# A nanobody against Rhodobacterales acetolactate synthase

A phenylalanine projects from a strand of the target, acetolactate synthase from Rhodobacterales, at the spot where the nanobody's CDR2 and CDR3 loops meet. All structures and binding effects here are computed estimates that await testing at the bench.

Target, possibly a single domain of the protein: MHLSDVLLDNNPGELWVRFRFIAPKIGSDIGRIGYDVASVDMEHLCQTLAVTYVAKYELDAARVVISLSDRPIEFGRTSPDATQFFEAYRLEQSRCIWEGL

Starting nanobody: QVQLQESGGGLVQAGGSLRLSCAASGRTSSLSFIGWFRQAPGKEREFVATIILKLNDMYYTDSVKGRFTISRDNAKNTVYLQMNSLKPDDTAVYYCAAIKRGSGTLNRAEDYDYWGQGTQVTVSS

Predicted structure:
């Protein structure tokens, strides 16, 4: 799993920071990681990587969106063979508060 | 319990447009995604478009991006699929589908919890 993109998105009057990861195992036919397992990884990524990034660049982020894709794919797109998972968090005092997508 | 009901299908000539509607009723506040799948004869059901309700983010399969637009009307609990520049390859039964809160799955049909009965779209050459 690796970070592909960070997008700064001024969406509707507040900053959302989108962290886009490539995670081949979520699309694998063998040993596939499902959403329930991946959601734990996404929370961990928010709490470790996203919090650090937001603090480092002094971003006033209202929301963090974590996405996983099994392959490179353009933002806002998907394909029949791709698997993608998403989660959203609010940041409060360096803590990721799950918003439940 | 959520119920989904599609409408707006029909016969249209290539290059034409149709607007599909999906009316959601029941415990709709518990939904995280509402979207569209389609199934042509002899093919597997394929993802078309979905909207992440809390984020108002729209996602499209490559073959429809630029031609199809998904949108919602919160007051009516209704999701729309505007289909422009229709091609014969778009001929299929179109299904509305929805996922419960707590899932962020985008395009896997087996992960969608609720399904409508389908509406036929036929695009003639």
């Amino acid at each position: 799993m690796h970070l592909s993109d960070v997008l700064l998105d001024n969406n509707p009057g507040e900053l959302w920071v989108r962290f886009r990861f490539i995670a081949p195992k979520i699309g694998s036919d063998i040993g596939r990681i499902g959403y329930d397992v991946a959601s734990v990884d996404m929370e961990h990524l928010c709490q470790t990587l996203a919090v650090t990034y937001v603090a480092k660049y002094e971003l006033d982020a209202a929301r963090v969106v974590i996405s996983l894709s099994d392959r490179p794919i353009e933002f806002g797109r998907t394909s029949p063979d791709a698997t993608q998972f998403f989660e959203a968090y609010r940041l409060e005092q360096s803590r990721c508060i799950w918003e439940g997508l | 319990q959520v119920q989904l009901q599609e409408s707006g299908g029909g016969l249209v000539q290539a290059g034409g447009s149709l607007r599909l509607s999906c009316a959601a009723s029941g415990r709709t506040s518990s939904l995280s995604f509402i979207g569209w799948f389609r199934q042509a004869p002899g093919k597997e059901r394929e993802f078309v478009a979905t909207i992440i309700l809390k984020l108002n983010d729209m996602y499209y399969t490559d073959s429809v991006k630029g031609r199809f637009t998904i949108s919602r009307d919160n007051a009516k609990n209704t999701v729309y699929l505007q289909m422009n520049s229709l091609k014969p390859d778009d001929t299929a039964v179109y299904y509305c589908a929805a996922i419960k809160r707590g899932s962020g799955t985008l395009n896997r049909a087996e992960d969608y919890d609720y399904w409508g009965q389908g509406t036929q779209v036929t695009v003639s050459s």

Numbering runs sequentially along each chain, not by an antibody scheme. Each candidate is built on and compared with the working design, the best one up to that point.

## CDR3 and CDR2 across the target's strands

Carrying R108L, the binder is predicted to attach far less firmly. Its CDR3 residue Arg108 lies near target Arg32, so leucine might seem to relieve a repulsion, yet the variant has no reliable placement on the target. The contacts do not explain the loss, and arginine stays.

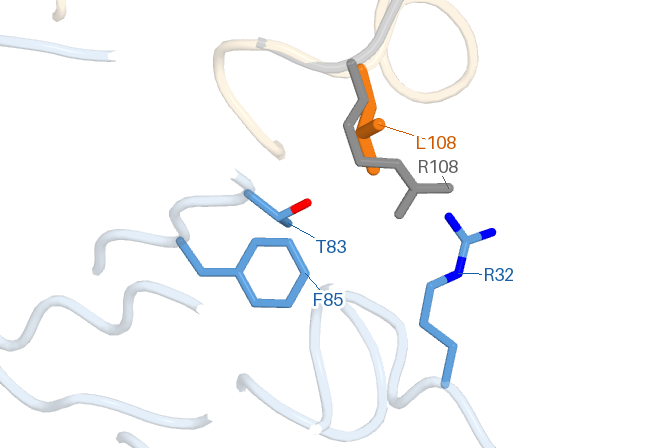
R108L beside target Arg32, Thr83 and Phe85, with the old side chain gray, the new one orange and target residues blue. Dashes in these pictures mark polar contacts in a single prediction; some don't hold up in repeat predictions, and the text doesn't count them.

When you put Y59W into the binder, predicted affinity falls sharply. Tyr59 in CDR2 rests against target Gly76 and Phe86, whereas with tryptophan the binding mode is uncertain. The larger ring may fit poorly between the target's loop and strand, and the swap is dropped.

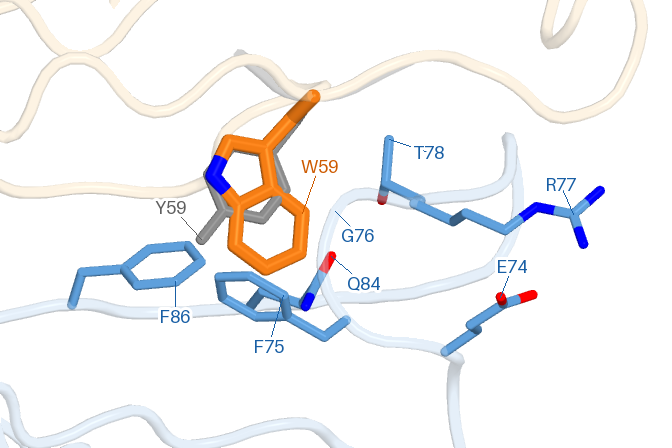
Y59W with the target loop from Glu74 to Thr78, plus Gln84 and Phe86.

Variant L106Y shows a large loss in computed affinity. Leu106 in CDR3 lies against target Thr78 and Phe86, and tyrosine yields no convincing complex. A longer, rigid side chain with a polar tip probably cannot reproduce that nonpolar fit. Leucine is kept.

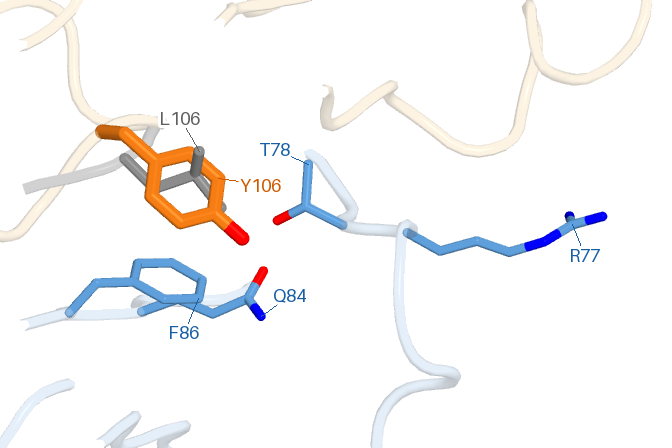
L106Y laid onto the earlier design's pose, near target Thr78 and Phe86.

It would seem that S103R leaves predicted affinity higher. Ser103 in CDR3 only grazes target Tyr35 and Leu101. Arg103 forms a main-chain hydrogen bond with the backbone of that leucine, and binder Arg101 gains a bond to the backbone of target Glu99. Since neither uses the new side chain, the benefit may come from how the loop settles. S103R enters the working design.

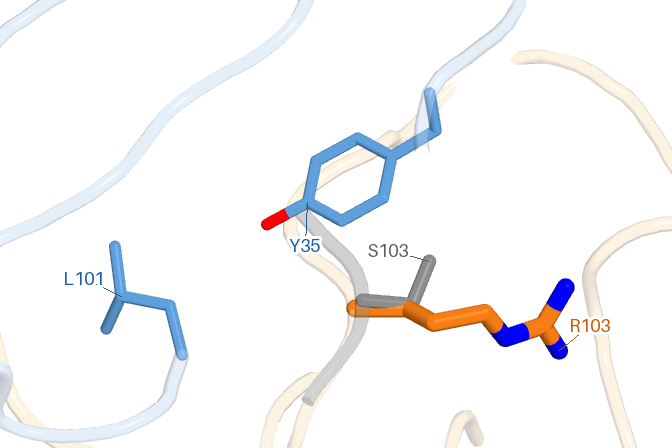
S103R with target Tyr35 and Leu101.

Modelled binding under L55F is severely impaired. Leu55 in CDR2 nestles among target Trp16, Arg63, Val65 and Leu101, but the phenylalanine variant cannot be placed with confidence. Both side chains are hydrophobic, which suggests that this patch also selects for shape. The swap is discarded.

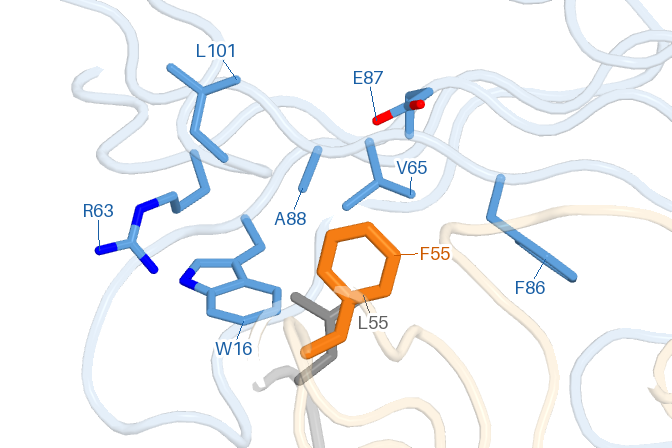
L55F among target Trp16, Arg63, Val65 and Leu101.

With L106A, the binder is expected to hold the target much more weakly. Alanine lacks the carbons with which leucine reaches target Thr78 and Phe86, and no dependable complex emerges. Taken with the tyrosine result, this points to a need for a medium-sized side chain, and Leu106 remains.

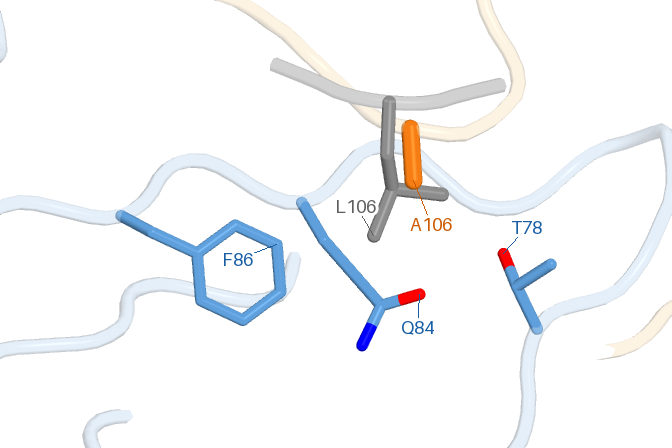
L106A laid onto the earlier design's pose, with target Thr78, Gln84 and Phe86.

Put K54W+L55Q+G104R into the binder, and computed affinity drops steeply. In CDR2, Lys54 hydrogen-bonds to the backbone of target Glu99 and leans on target Leu101, while Leu55 fills the patch by target Trp16. In CDR3, the Gly104 backbone bonds to target Tyr35 and the main chain of Phe86. The variant has no trustworthy pose. Polar glutamine on a largely nonpolar patch is a plausible cause, but this candidate cannot separate the swaps, and it is set aside.

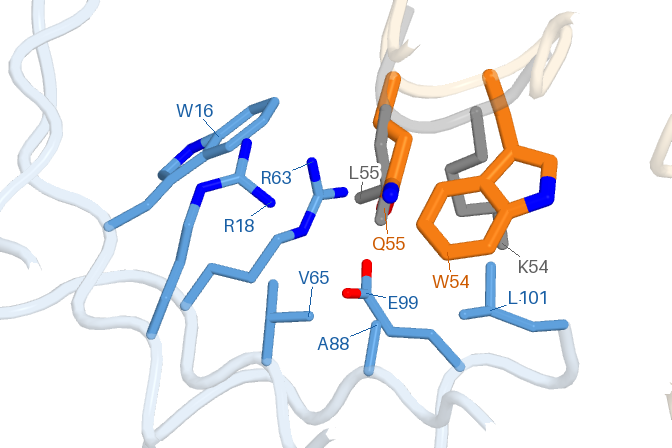
K54W+L55Q laid onto the earlier design's pose, near target Trp16, Arg63, Val65, Glu99 and Leu101.

## Along CDR3 and into CDR1

Variant E110K brings a gain in predicted affinity. Neither glutamate nor lysine at this CDR3 position keeps a lasting contact with the target. Elsewhere, binder Arg108 is no longer close to target Arg32, and binder Arg101 loses its bond to target Glu99. The charge reversal may act indirectly by rearranging the loop. E110K joins S103R in the working design.

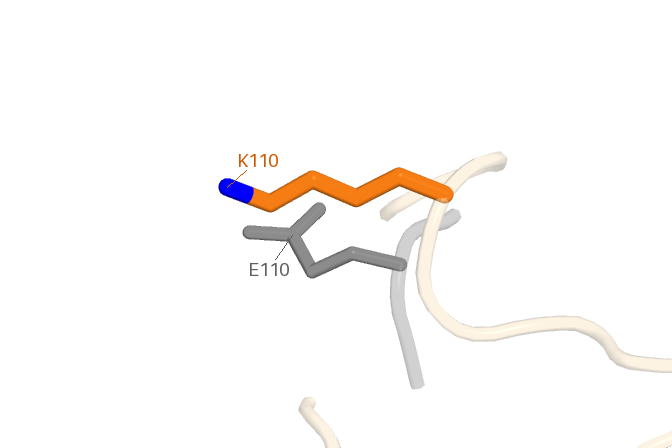
E110K, with no target residue near enough to draw.

R103K appears to leave computed affinity about where it was. In the current working design, Arg103 lies against target Tyr35 and forms a salt bridge with target Asp36. Lysine merely brushes the tyrosine, while binder Ser32 picks up contact with target Leu101. The salt bridge thus looks dispensable, at least when the positive charge remains. Arg103 is retained.

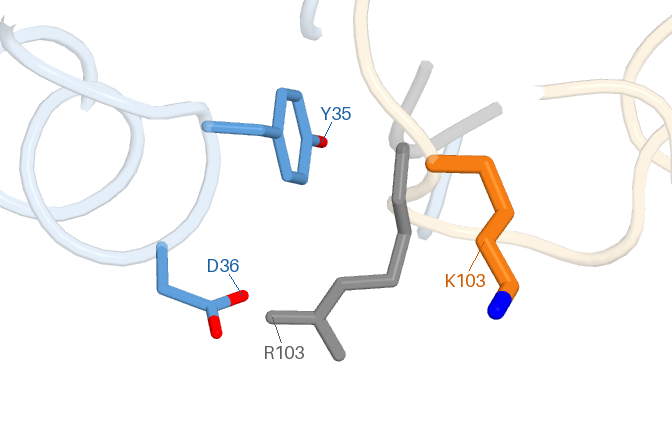
R103K beside target Tyr35 and Asp36.

Predicted binding under G104R is essentially preserved. Binder Gly104 now only skims target Gln84 and Phe85, and arginine makes similarly light contact with target Tyr35 and Gln84. There seems to be room for a side chain but little for it to grip, so glycine stays. This tolerance suggests that the earlier triple swap suffered from its CDR2 changes, although that candidate lacked E110K.

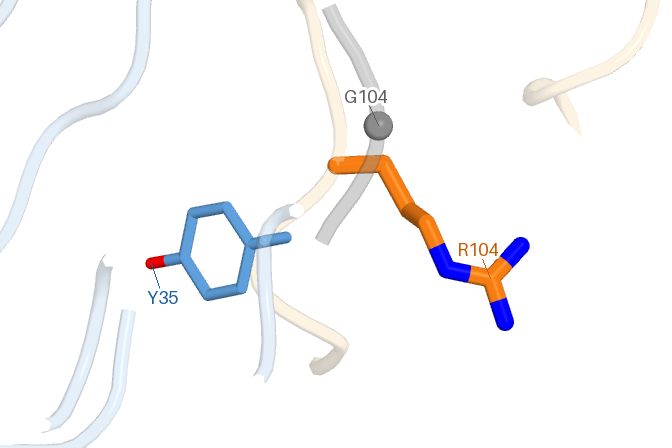
G104R next to target Tyr35.

Carrying I99M, the binder is predicted to attach more firmly. Position 99, at the base of CDR3, has no persistent target contact with either side chain, but binder Arg108 gains a hydrogen bond to the backbone of target Ala82. Flexible methionine may let the loop sit differently than branched isoleucine does. The swap is carried forward.

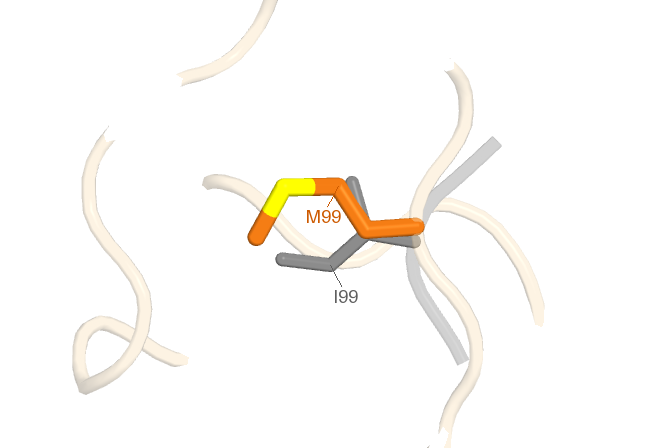
I99M, with no target residue within drawing range.

When you put F33Y+T105S+D111S into the binder, modelled affinity rises. In CDR3, Thr105 only brushes target Gln84 and Phe85, whereas Ser105 settles against target Thr83 and Phe85 and hydrogen-bonds to the Gln84 backbone. Position 33 in CDR1 stays in glancing contact with target Phe86, and position 111 in CDR3 has no steady partner before or after. Binder Ser32 and Asn107 gain packing against target Leu101 and Thr78, respectively. Losing threonine's methyl group may let CDR3 approach the strand, but no swap is tested alone. All three enter the working design.

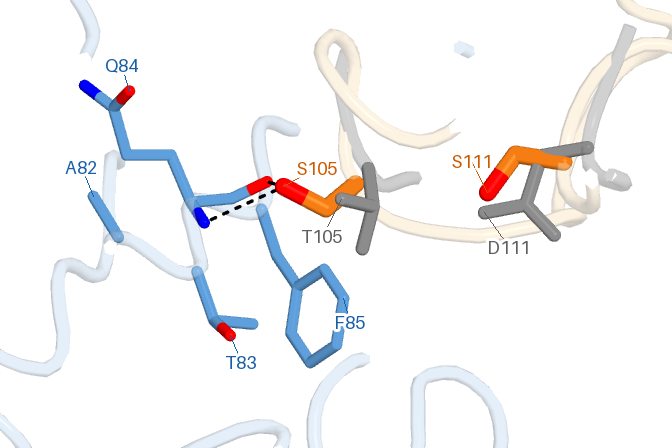
T105S+D111S with target Ala82, Thr83, Gln84 and Phe85.

## The CDR1 and CDR2 face

Variant Y59Q shows a large loss in predicted affinity. Binder Tyr59 now lies against target Gly76, Arg77 and Phe86, and with glutamine the complex is no longer well defined. An amide can form hydrogen bonds, but probably cannot replace the ring's broad packing surface. Tyrosine stays.

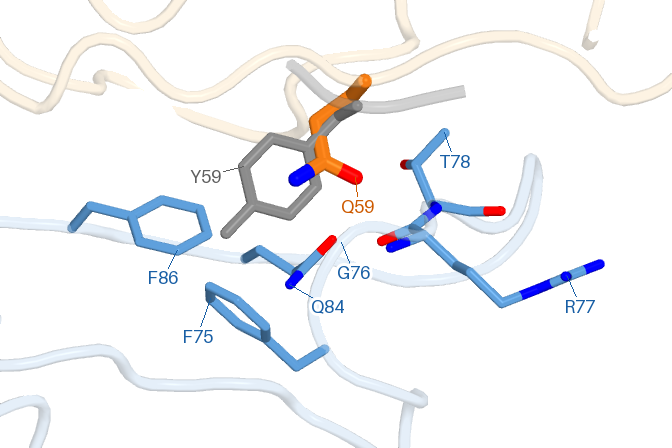
Y59Q near target Gly76, Arg77 and Phe86.

It would seem that Y33D leaves computed affinity far lower. Binder Tyr33 has only slight contact with target Phe86, and aspartate loses even that. Binder Ser32 and Ile52 also lose their packing against target Leu101, as does Ser105 against target Thr83, although binder Lys54 gains contact with the leucine. An aromatic ring here, whether phenylalanine or tyrosine, may brace the neighbouring loops. The swap is rejected.

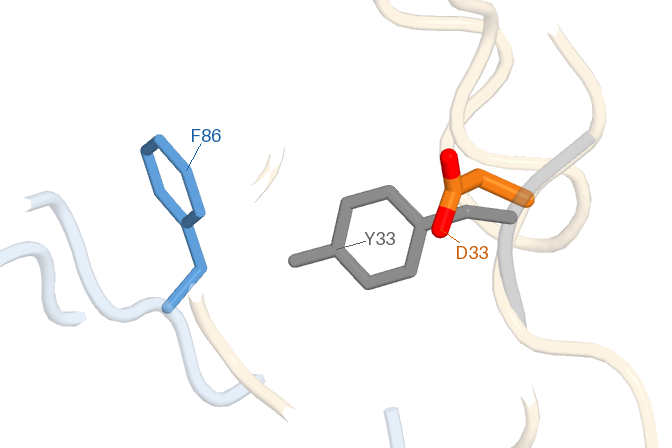
Y33D with target Phe86.

Binding under K54S is predicted to be impaired. Binder Lys54 lies along target Glu99 and hydrogen-bonds to its backbone, while Ser54 instead bonds through its own backbone to target Arg63. Lysine's reach and positive charge probably suit this acidic end of the target better, and it is kept.

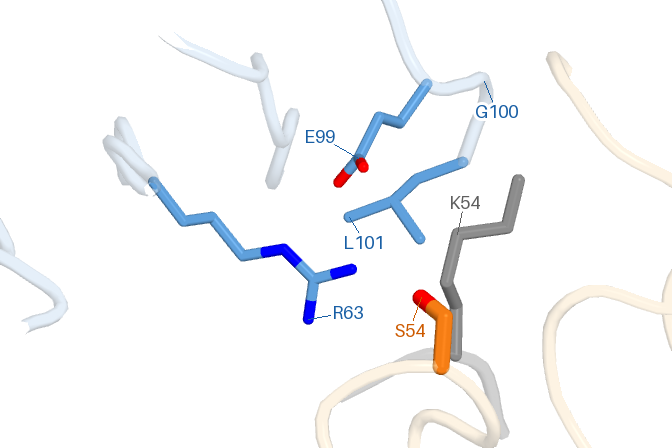
K54S among target Arg63, Glu99, Gly100 and Leu101.

Carrying Y59S, the binder is expected to attach far less firmly. Serine removes the ring that covers target Gly76, Arg77 and Phe86, and no credible pose results. Since tryptophan and glutamine also fare badly, the site seems to favor an aromatic ring of tyrosine's size. The working design is unchanged.

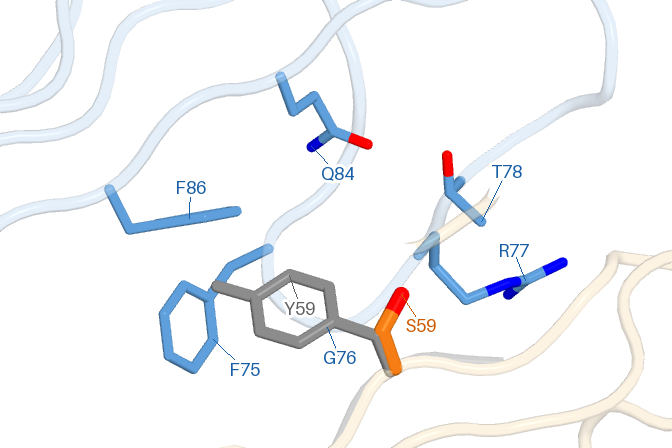
Y59S laid onto the earlier design's pose, near target Gly76, Arg77 and Phe86.

## The whole interface

The best design overall carries F33Y+I99M+S103R+T105S+E110K+D111S. It is predicted to bind far better than the starting nanobody, with a confidently modelled interface.

Final sequence: QVQLQESGGGLVQAGGSLRLSCAASGRTSSLSYIGWFRQAPGKEREFVATIILKLNDMYYTDSVKGRFTISRDNAKNTVYLQMNSLKPDDTAVYYCAAMKRGRGSLNRAKSYDYWGQGTQVTVSS

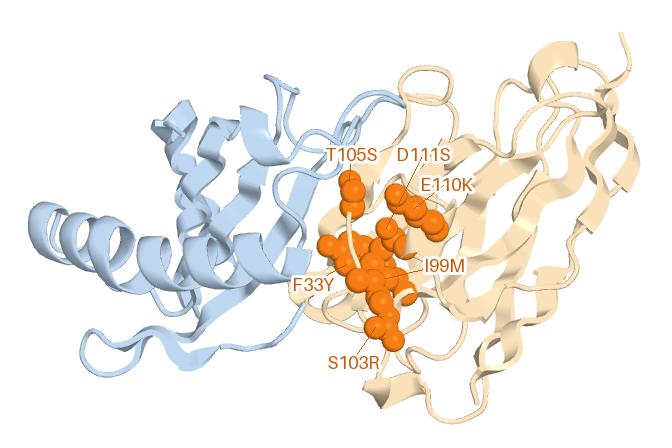
The final complex, with the target pale blue, the binder pale orange and side chains that differ from the start as orange spheres.

## What this target wants from a binder

The predictions favor closely fitted packing: binder Tyr59 and Leu106 around target Phe86, supported by Ile52, and binder Leu55 in the patch formed by target Trp16, Arg63, Val65 and Leu101.

Around that core, they favor polar side chains that reach the target's backbone. Binder Lys54 meets target Glu99, while binder Ser105, Asn107 and Arg108 follow the target from Ser79 to Gln84. Binder Asp57, Asp62 and Lys65 form modelled salt bridges with target Arg18, Arg77 and Glu74, respectively, though no swap tests them.

Residues with little direct contact also count. The predictions prefer an aromatic ring at binder position 33, methionine at 99 and lysine at 110. Arginine and lysine serve about equally at 103, and 104 accepts glycine or arginine.

The changes to avoid, on these predictions, are larger aromatic side chains at binder positions 55, 59 and 106, loss of the ring at 59, alanine at 106, aspartate at 33, serine at 54 and leucine at 108.